Mutating an antibody Fv against an L7ae-like ribosomal protein

The target was the 50S ribosomal protein L7ae-like protein from Clostridia. Its binding site spanned helical surfaces, a strand and nearby loops, mixing charged and hydrophobic side chains.

Target sequence: MLDELKNGRKTVGIKQSLKAVEAGTARLLFIAKDADEKVVGNLKVLAQNSSIEIVYVDTMKQLGKACGIEVGASAACLLK

Starting Fv: VH: EVTLKESGPALVKPTQTLTLTCTFSGFSISTGGLDAGWIRQPPGKALEWLANIEYNDEKYYNPSLKNRLTISKDTSKNQVVLTMTNMDPVDTATYYCARTREIGLDVWGQGTMVTVSS VL: DIQMTQSPSSLSASVGDRVTITCLASEDVLNIFAWYQQKPGKAPKLLIYAAYTRESGVPSRFSGSGSGTDYTLTISSLQPEDFATYYCQQEISSPETFGGGTKVEIK

Predicted structure:
């Protein structure tokens, strides 16, 4: 799951992940538990309404690292 | 501390091609995982978004400027480069580069004024 | 393209006043939306991102609200350093358009 973000087709960050969920191209959504609810809330609702599975990751730092970037990420998607 | 600095010519003649370089310090454009873009502002006027290059090299351009814009990264120099062809006096503006964390342009360069005149 | 209609284009206010600036998007921008402050001769500075969230170091008198197409920046008690031009921006689709700006002047 989390290790698929290394080399899989993905989006990184709230903006790109939100677009993927809305477009129906998201397969799996990751959200960092320490992300601000005001930042991730709309994305969670959209994913739930689209029946996309949400996987929670302990920290933004861990999610960023899993995506291969130096900064933290609040969200990421694996694409269909 | 992350800083961005624009560099390029202050004066350009009509029809010439403008090349602007944004140099990043304190952040790697190749491994940092954030997007970069260019914005301009004519004197006394509003901000206008020009182009964006994502960390994965996807590129987006303002369609009102059609095929005049090219954005790229030079990762060996930690730079983002904008070219704009067929310059016209209406393109006179301050040009900014900026970085997007997730939402919002969180770091801006100081801007560089480009004047287009004969 | 998403049009960003910002109002008012300018306003005059006194120190201590409550100031409200409105930005209307032509389409739902899903809170992929930011506010900037720009002082004369300076680059813009990010104030609010994701419609609501203050950037680090931004005073609590600045707040963002709204959703969908209607967004508002509020300055609860205007300070001398707040006299500037304010811009909204959507980032959900390219071109990532800015509003026309609101110049806040001291009365």
């Amino acid at each position: 799951m989390l290790d698929e973000l290394k080399n899989g087709r993905k989006t990184v960050g709230i903006k790109q992940s939100l677009k993927a969920v809305e477009a129906g191209t998201a397969r799996l959504l990751f959200i960092a538990k320490d992300a601000d609810e005001k930042v991730v809330g709309n994305l969670k609702v959209l994913a739930q309404n689209s029946s996309i599975e949400i996987v929670y990751v302990d920290t933004m730092k861990q999610l960023g690292k899993a995506c291969g970037i130096e900064v933290g990420a609040s969200a990421a998607c694996l694409l269909k | 501390e992350v800083t961005l600095k624009e560099s390029g010519p202050a004066l350009v003649k009509p029809t010439q091609t403008l090349t602007l370089t944004c140099t990043f310090s304190g952040f790697s454009i190749s491994t940092g995982g954030l997007d970069a873009g260019w914005i301009r502002q004519p004197p006394g006027k509003a901000l206008e978004w020009l182009a964006n290059i994502e960390y994965n090299d996807e590129k987006y351009y303002n369609p009102s400027l059609k095929n005049r814009l090219t954005i790229s990264k030079d990762t060996s120099k930690n730079q983002v480069v904008l070219t704009m062809t067929n310059m016209d006096p209406v393109d006179t503006a301050t040009y900014y580069c900026a970085r997007t964390r997730e939402i919002g342009l969180d770091v801006w360069g100081q801007g560089t004024m480009v004047t287009v005149s004969s | 393209d998403i049009q960003m209609t910002q109002s008012p284009s300018s306003l005059s206010a006194s120190v201590g006043d409550r100031v409200t600036i409105t930005c209307l998007a032509s389409e739902d921008v899903l809170n992929i939306f930011a506010w900037y402050q720009q002082k004369p001769g300076k680059a813009p500075k990010l104030l609010i991102y994701a419609a609501y969230t203050r950037e680090s170091g931004v005073p609590s008198r600045f707040s963002g609200s709204g959703s969908g197409t209607d967004y508002t920046l509020t300055i609860s008690s205007l300070q001398p350093e707040d006299f500037a031009t304010y811009y909204c921006q959507q980032e959900i689709s390219s071109p990532e358009t800015f509003g026309g700006g609101t110049k806040v002047e001291i009365k």

Numbering is sequential along each chain. Binder residues are marked VH or VL, and all others belong to the target. In the starting model, VL Glu91 and VL Glu96 formed salt bridges with Lys15, VH Glu102 hydrogen-bonded to Ser74, and VL Leu30 and VL Ile32 lay against Leu18. All structures and binding outcomes were computed rather than measured. Each trial was compared with the parent sequence, the best design up to that point.

Trial 1. VL I32W was predicted to make the Fv bind the target worse. Tryptophan kept the isoleucine's contacts with Lys15 and Leu18 and also reached Ile14, but VL Glu91 lost its salt bridge to Lys15. The bulky ring may have disturbed that charge pair.

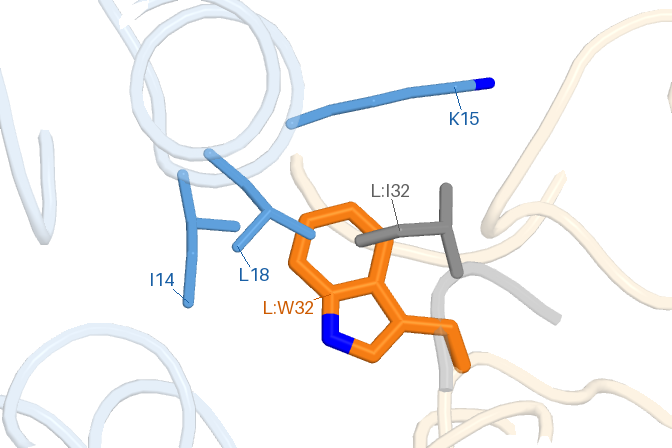
VL I32W beside Ile14, Lys15 and Leu18, with the old side chain gray, the new one orange and target residues blue. Dashes in these pictures mark polar contacts in a single prediction; the text counts only contacts that most of the models share.

Trial 2. For VL I32Y/S93D, the predicted outcome was essentially unchanged affinity. Tyrosine exchanged contact with Lys15 for Ile14 while keeping Leu18, and aspartate gave up the serine's faint contact with Lys19. Small gains elsewhere, including a backbone hydrogen bond between VL Leu30 and Asn42, may have offset these losses.

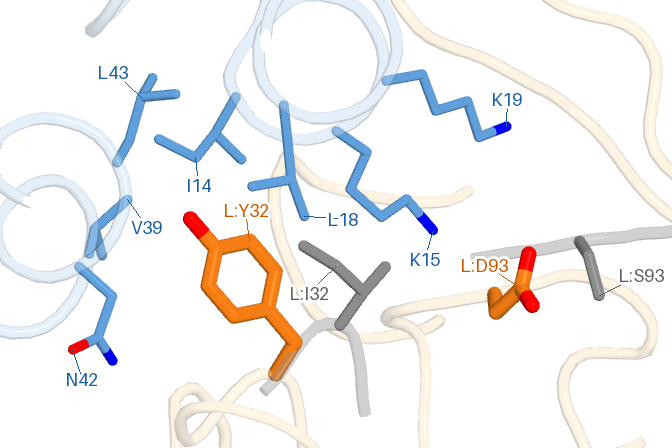
VL I32Y/S93D among Ile14, Lys15, Leu18 and Lys19.

Trial 3. Introduced into the parent sequence, VH E102A/VL I92V produced a large loss in predicted binding. No reliable pose emerged. Alanine cannot reproduce the glutamate's hydrogen bonds to Ser74, a plausible cause, although the valine, replacing an isoleucine beside Lys19, was not tested separately.

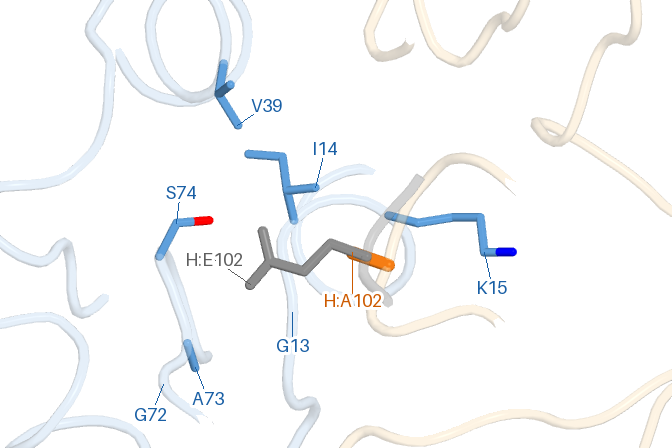
VH E102A laid onto the parent's pose, near Gly13, Ile14 and Ser74.

Trial 4. In the presence of VH E54N/VL N31H, modelled binding appeared unaffected. VH position 54 only grazed Gln16 before and after. The histidine turned a marginal contact with Asn42 into a hydrogen bond, but such bonds compete with water and may yield little.

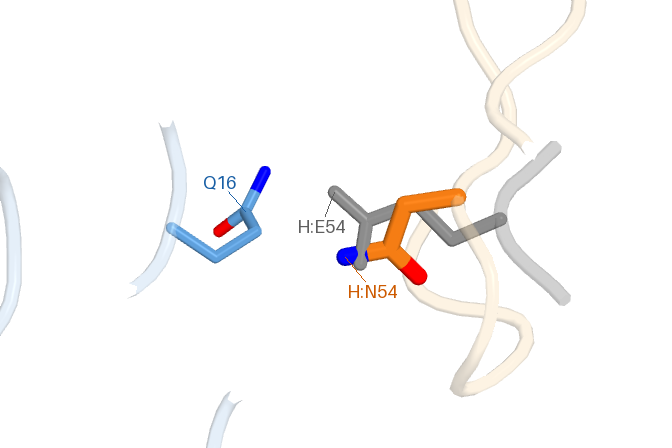
VH E54N beside Gln16.

Trial 5. VH G32L/VL I92D counted as a loser for predicted binding. The glycine had skirted Ile69, Glu70 and Val71, and the isoleucine had made a backbone hydrogen bond with Lys19. The variant could not be placed with confidence, so crowding by leucine and repulsion between aspartate and nearby Glu22 remained conjectures.

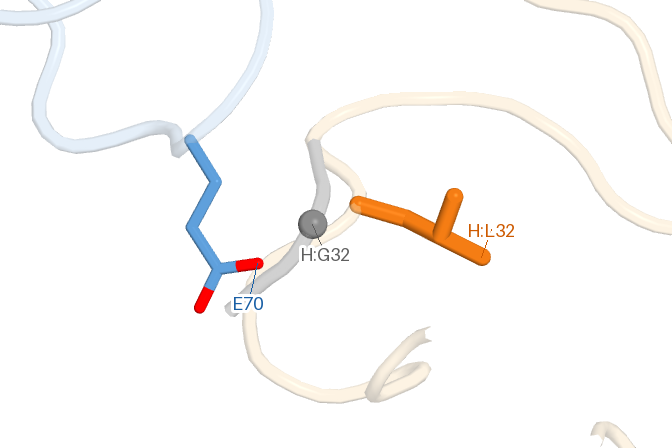
VH G32L superimposed on the parent's pose, near Glu70.

Trial 6. VL I92R was predicted to make the Fv bind far better. In place of the backbone hydrogen bond with Lys19, arginine lay along Leu18 and formed a salt bridge with Glu22. Its long stem and positive tip apparently suited these neighbours, outweighing lost packing by VH Ile103 and VL Ile32. This variant became the parent sequence.

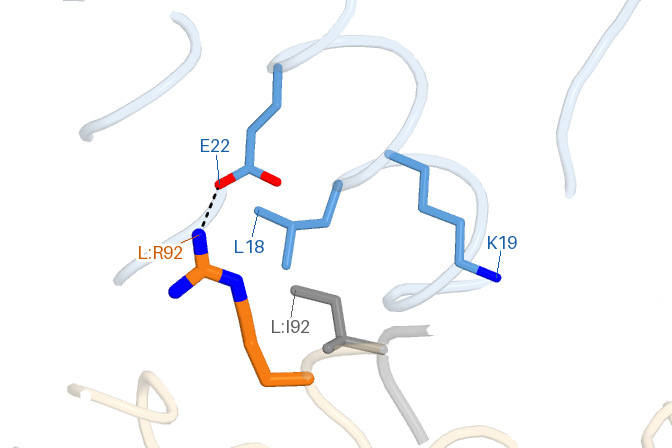
VL I92R with Leu18, Lys19 and Glu22.

Trial 7. For VH T31Y/VL L30Q, the prediction was a loss of affinity. Tyrosine forfeited the threonine's hydrogen bonds to Glu70 and merely brushed that loop. Glutamine preserved the backbone bond with Asn42 but not the leucine's packing against Leu18 and Asn42. Either loss could have been responsible.

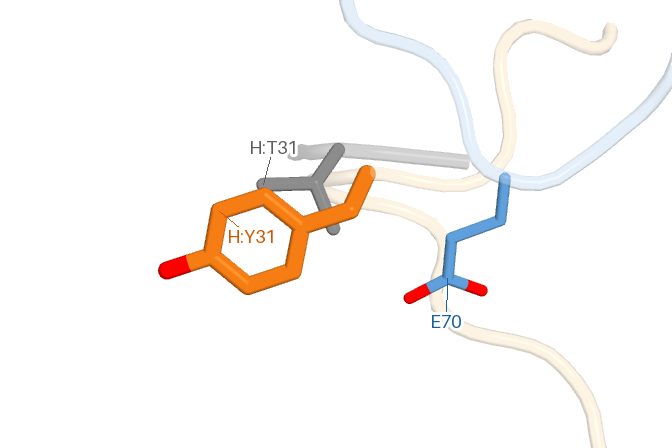
VH T31Y beside Glu70.

Trial 8. Introduced into the parent sequence, VH R101L/VL Y52G produced a gain in computed binding. The arginine had scarcely reached Met60, whereas leucine found a hydrophobic partner in Val71, taking over from VH Leu34. Glycine gave up the tyrosine's packing against Lys38, which VL Ala50 now supplied, and VH Asp35 gained a salt bridge to Lys15. Both mutations were carried forward, their separate contributions unknown.

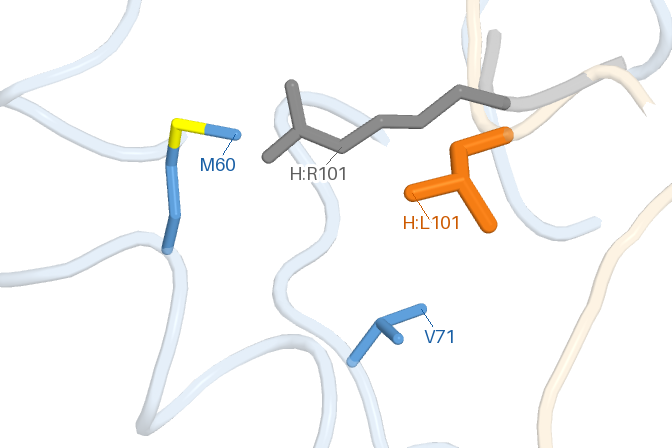
VH R101L with Met60 and Val71.

Trial 9. With VH G32N present, predicted binding appeared diminished. Unlike the glycine, asparagine rested against Val12 and hydrogen-bonded to the Cys67 backbone. However, neighbouring VH Thr31 lost its hydrogen bonds and packing with Glu70 and met Ile69 instead, suggesting that the new contacts displaced better ones.

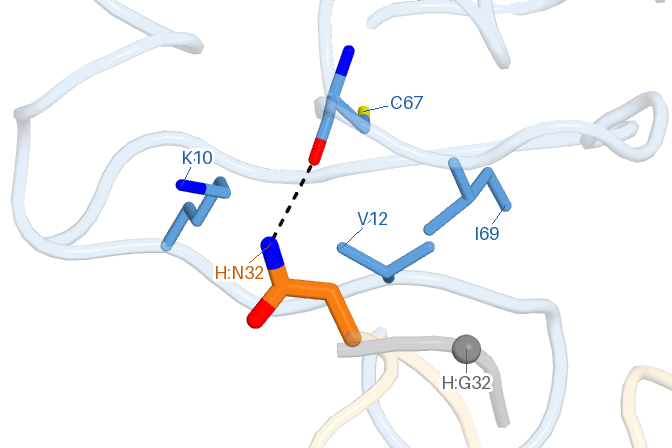
VH G32N near Val12, Cys67 and Ile69, with the old binder laid onto the new pose.

Trial 10. VH L34H/VL I32N was a heavy loser in modelled binding. The leucine had contacted Val12 and the isoleucine Lys15, and both replacements were more polar. Lost hydrophobic packing was a reasonable explanation, but there was no dependable structure to support it.

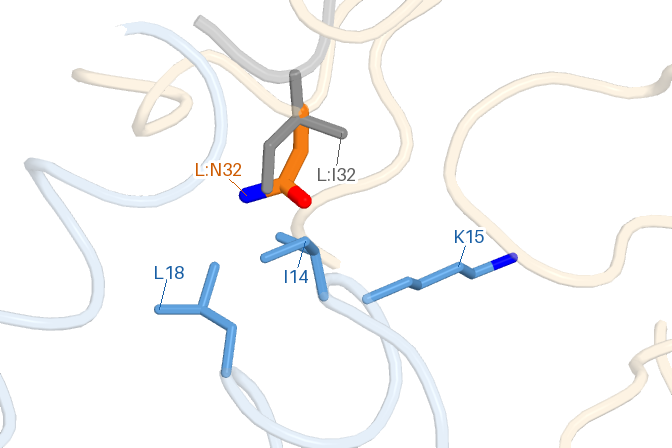
VL I32N with Ile14, Lys15 and Leu18.

Trial 11. VH D35I/VL T53V was predicted to make the Fv bind better. Isoleucine replaced a salt bridge to Lys15 with packing, while valine replaced a hydrogen bond to Asp36 with packing against Asp36 and Lys38. Since Lys15 already had glutamate partners, covering its hydrocarbon stem may have been worth more than another charge. Neither mutation was isolated, and both entered the parent sequence.

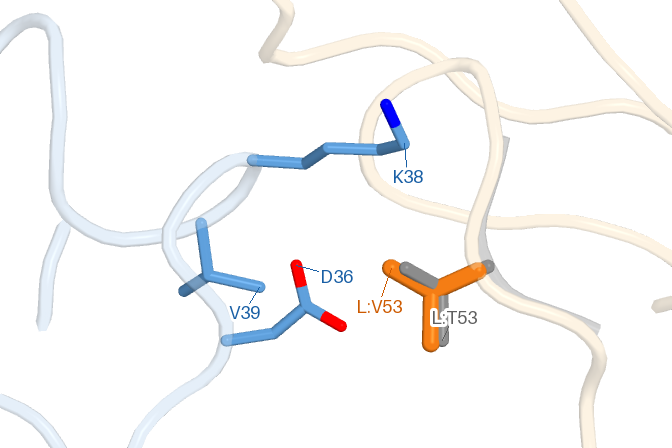
VL T53V with Asp36, Lys38 and Val39.

Trial 12. For VH G32N/VL E91Y, the predicted outcome was a large loss of affinity. Asparagine again reached the Cys67 backbone. Tyrosine left only a backbone hydrogen bond where glutamate had formed a salt bridge with Lys15, and VH Ile35 and VL Ile32 also lost their packing there. Disruption around this lysine probably compounded the asparagine's cost.

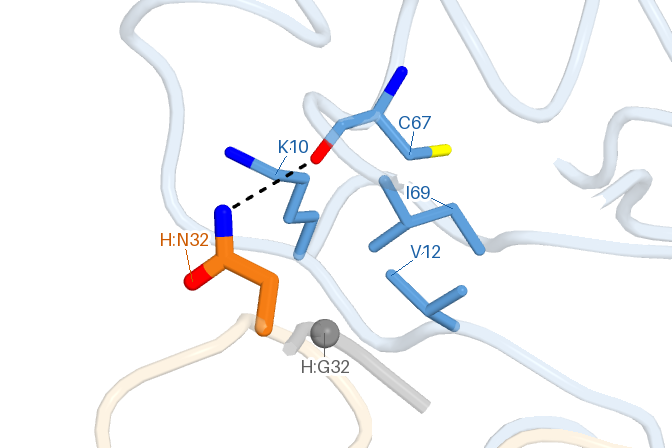
VH G32N with Lys10, Val12, Cys67 and Ile69.

Trial 13. Placed in the parent sequence, VH N52G/VL G52A produced a loss in predicted binding. The VH mutation removed a slight contact with Lys15, while the VL alanine packed more closely against Lys38 than glycine had. These small changes did not explain the result.

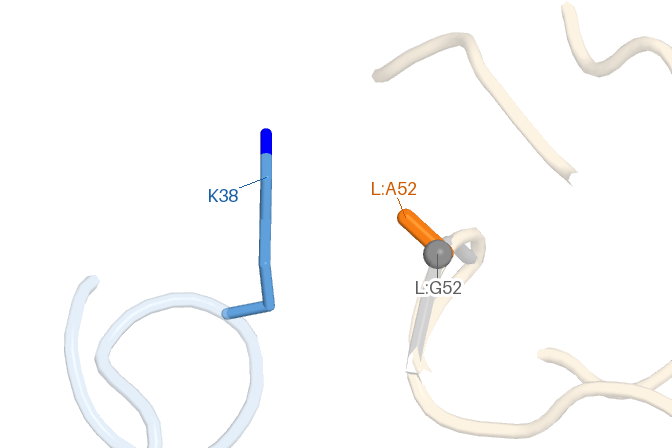
VL G52A beside Lys38.

Trial 14. In the presence of VL Y49F/R92K, computed binding appeared unaffected. Phenylalanine met Val39 as the framework tyrosine had, and lysine reproduced the arginine's contacts with Leu18 and Glu22. The hydroxyl thus seemed dispensable, and either long, positive side chain adequate. The parent sequence was retained.

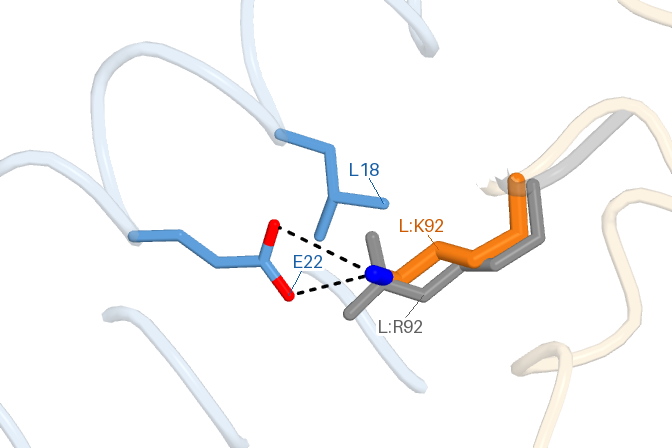
VL R92K with Leu18 and Glu22.

Trial 15. VH G32N/VL V53K came out a loser for predicted binding. Asparagine again engaged Val12 and Cys67. Lysine gained a salt bridge to Asp36 but lost the valine's contact with Lys38, and VL Tyr49 parted from Val39. Because VH G32N had been unfavorable alone, the lysine could not be assigned the blame.

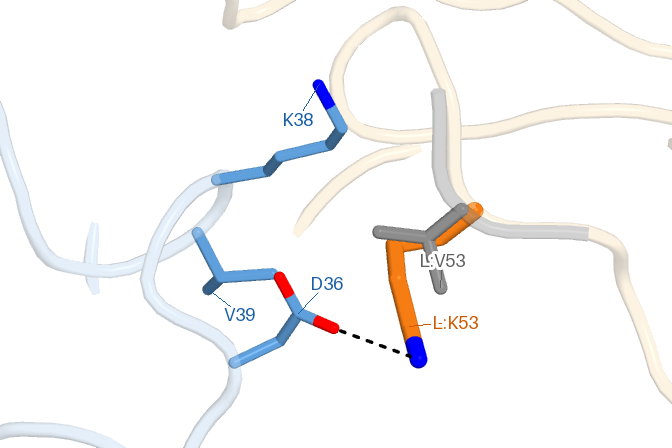
VL V53K with Asp36, Lys38 and Val39.

Trial 16. VH G33M/VL A50Q was predicted to make the Fv bind far worse. Methionine added packing against Val12 and Ile69, and glutamine hydrogen-bonded to the backbone of Lys38 and Val39, where alanine had nestled. Meanwhile VH Thr31 lost contact with Ile69, VH Tyr60 its bond to Lys19, and VL Leu30 its packing against Asn42. The added bulk may have shifted the interface.

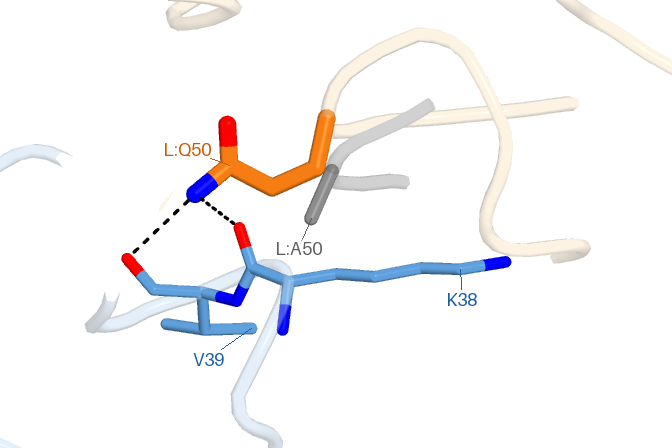
VL A50Q with Lys38 and Val39.

Trial 17. For VH G33I/Y55F, the prediction was no appreciable change in affinity. Neither new side chain held a consistent contact, so the tyrosine's hydrogen bond to the Val12 backbone and its packing against Gln16 disappeared. The contacts did not reveal why this was tolerated, and the pair was not kept.

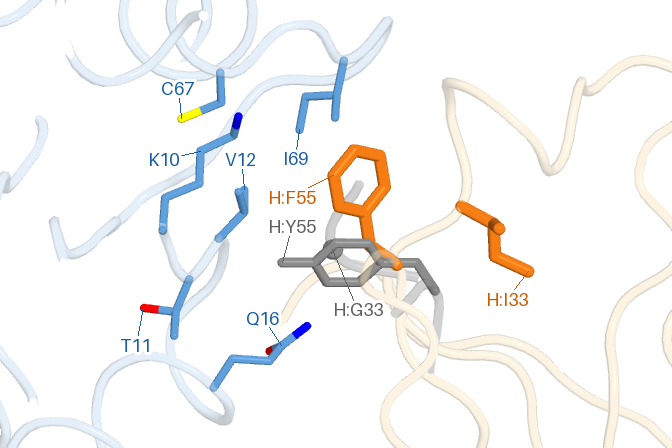
VH G33I/Y55F near Val12, Gln16 and Ile69.

Trial 18. VH T31I/VL A50Y was a loser by a wide margin in predicted binding. Isoleucine kept the threonine's contact with Ile69 and added Glu70, while tyrosine retained Val39 but lost Lys38. Nearby, VL Tyr49 separated from Val39 and VL Val53 from Asp36, suggesting that the ring was too large for the alanine's space.

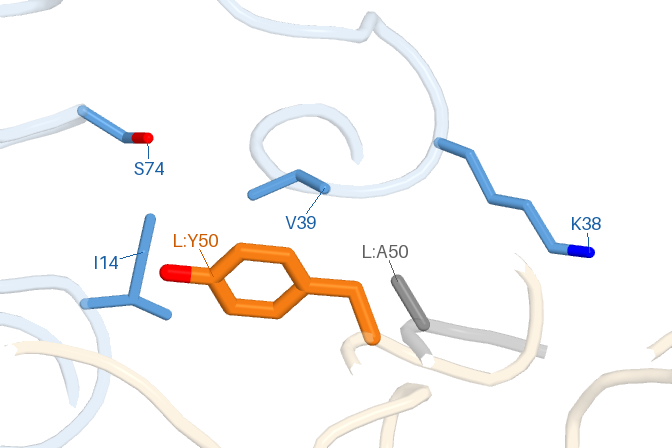
VL A50Y with Ile14, Lys38, Val39 and Ser74.

The best design overall came from trial 11 and carried VH D35I/R101L and VL Y52G/T53V/I92R. Its interface was modelled with confidence, and it was predicted to bind far better than the starting Fv.

Final Fv: VH: EVTLKESGPALVKPTQTLTLTCTFSGFSISTGGLIAGWIRQPPGKALEWLANIEYNDEKYYNPSLKNRLTISKDTSKNQVVLTMTNMDPVDTATYYCARTLEIGLDVWGQGTMVTVSS VL: DIQMTQSPSSLSASVGDRVTITCLASEDVLNIFAWYQQKPGKAPKLLIYAAGVRESGVPSRFSGSGSGTDYTLTISSLQPEDFATYYCQQERSSPETFGGGTKVEIK

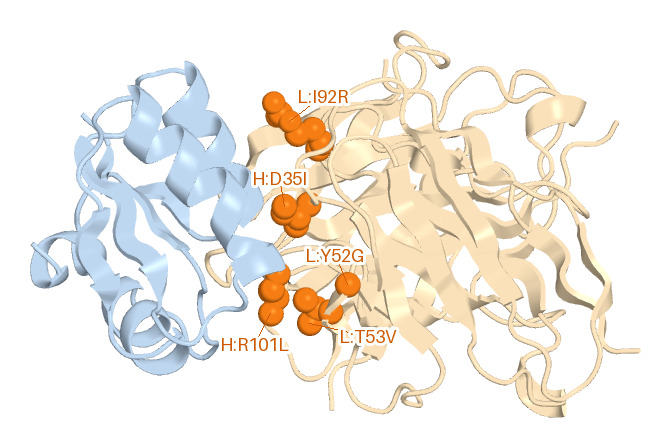
The final complex, with the target pale blue, the binder pale orange and side chains that differ from the start as orange spheres.

Most clearly, the predictions favored a long, positive side chain at VL position 92, spanning Leu18 and Glu22. Around Lys15 they favored the negative charges of VL Glu91 and VL Glu96, with aliphatic cover from VH Ile35 and VL Ile32. The best model also used VH Glu102 to hydrogen-bond with Ser74, and nonpolar residues elsewhere: VH Leu101 against Val71, VL Leu30 against Leu18, VL Val53 against Lys38, and an aromatic ring at VL position 49 against Val39.

Single mutations argued against tryptophan at VL position 32 and asparagine at VH position 32. Paired mutations suggested, less certainly, keeping VL position 50 small and preserving VH Glu102 and VL Glu91. In general, the predictions favored side chains that fitted the available space over bulkier ones that gained contacts at their neighbours' expense.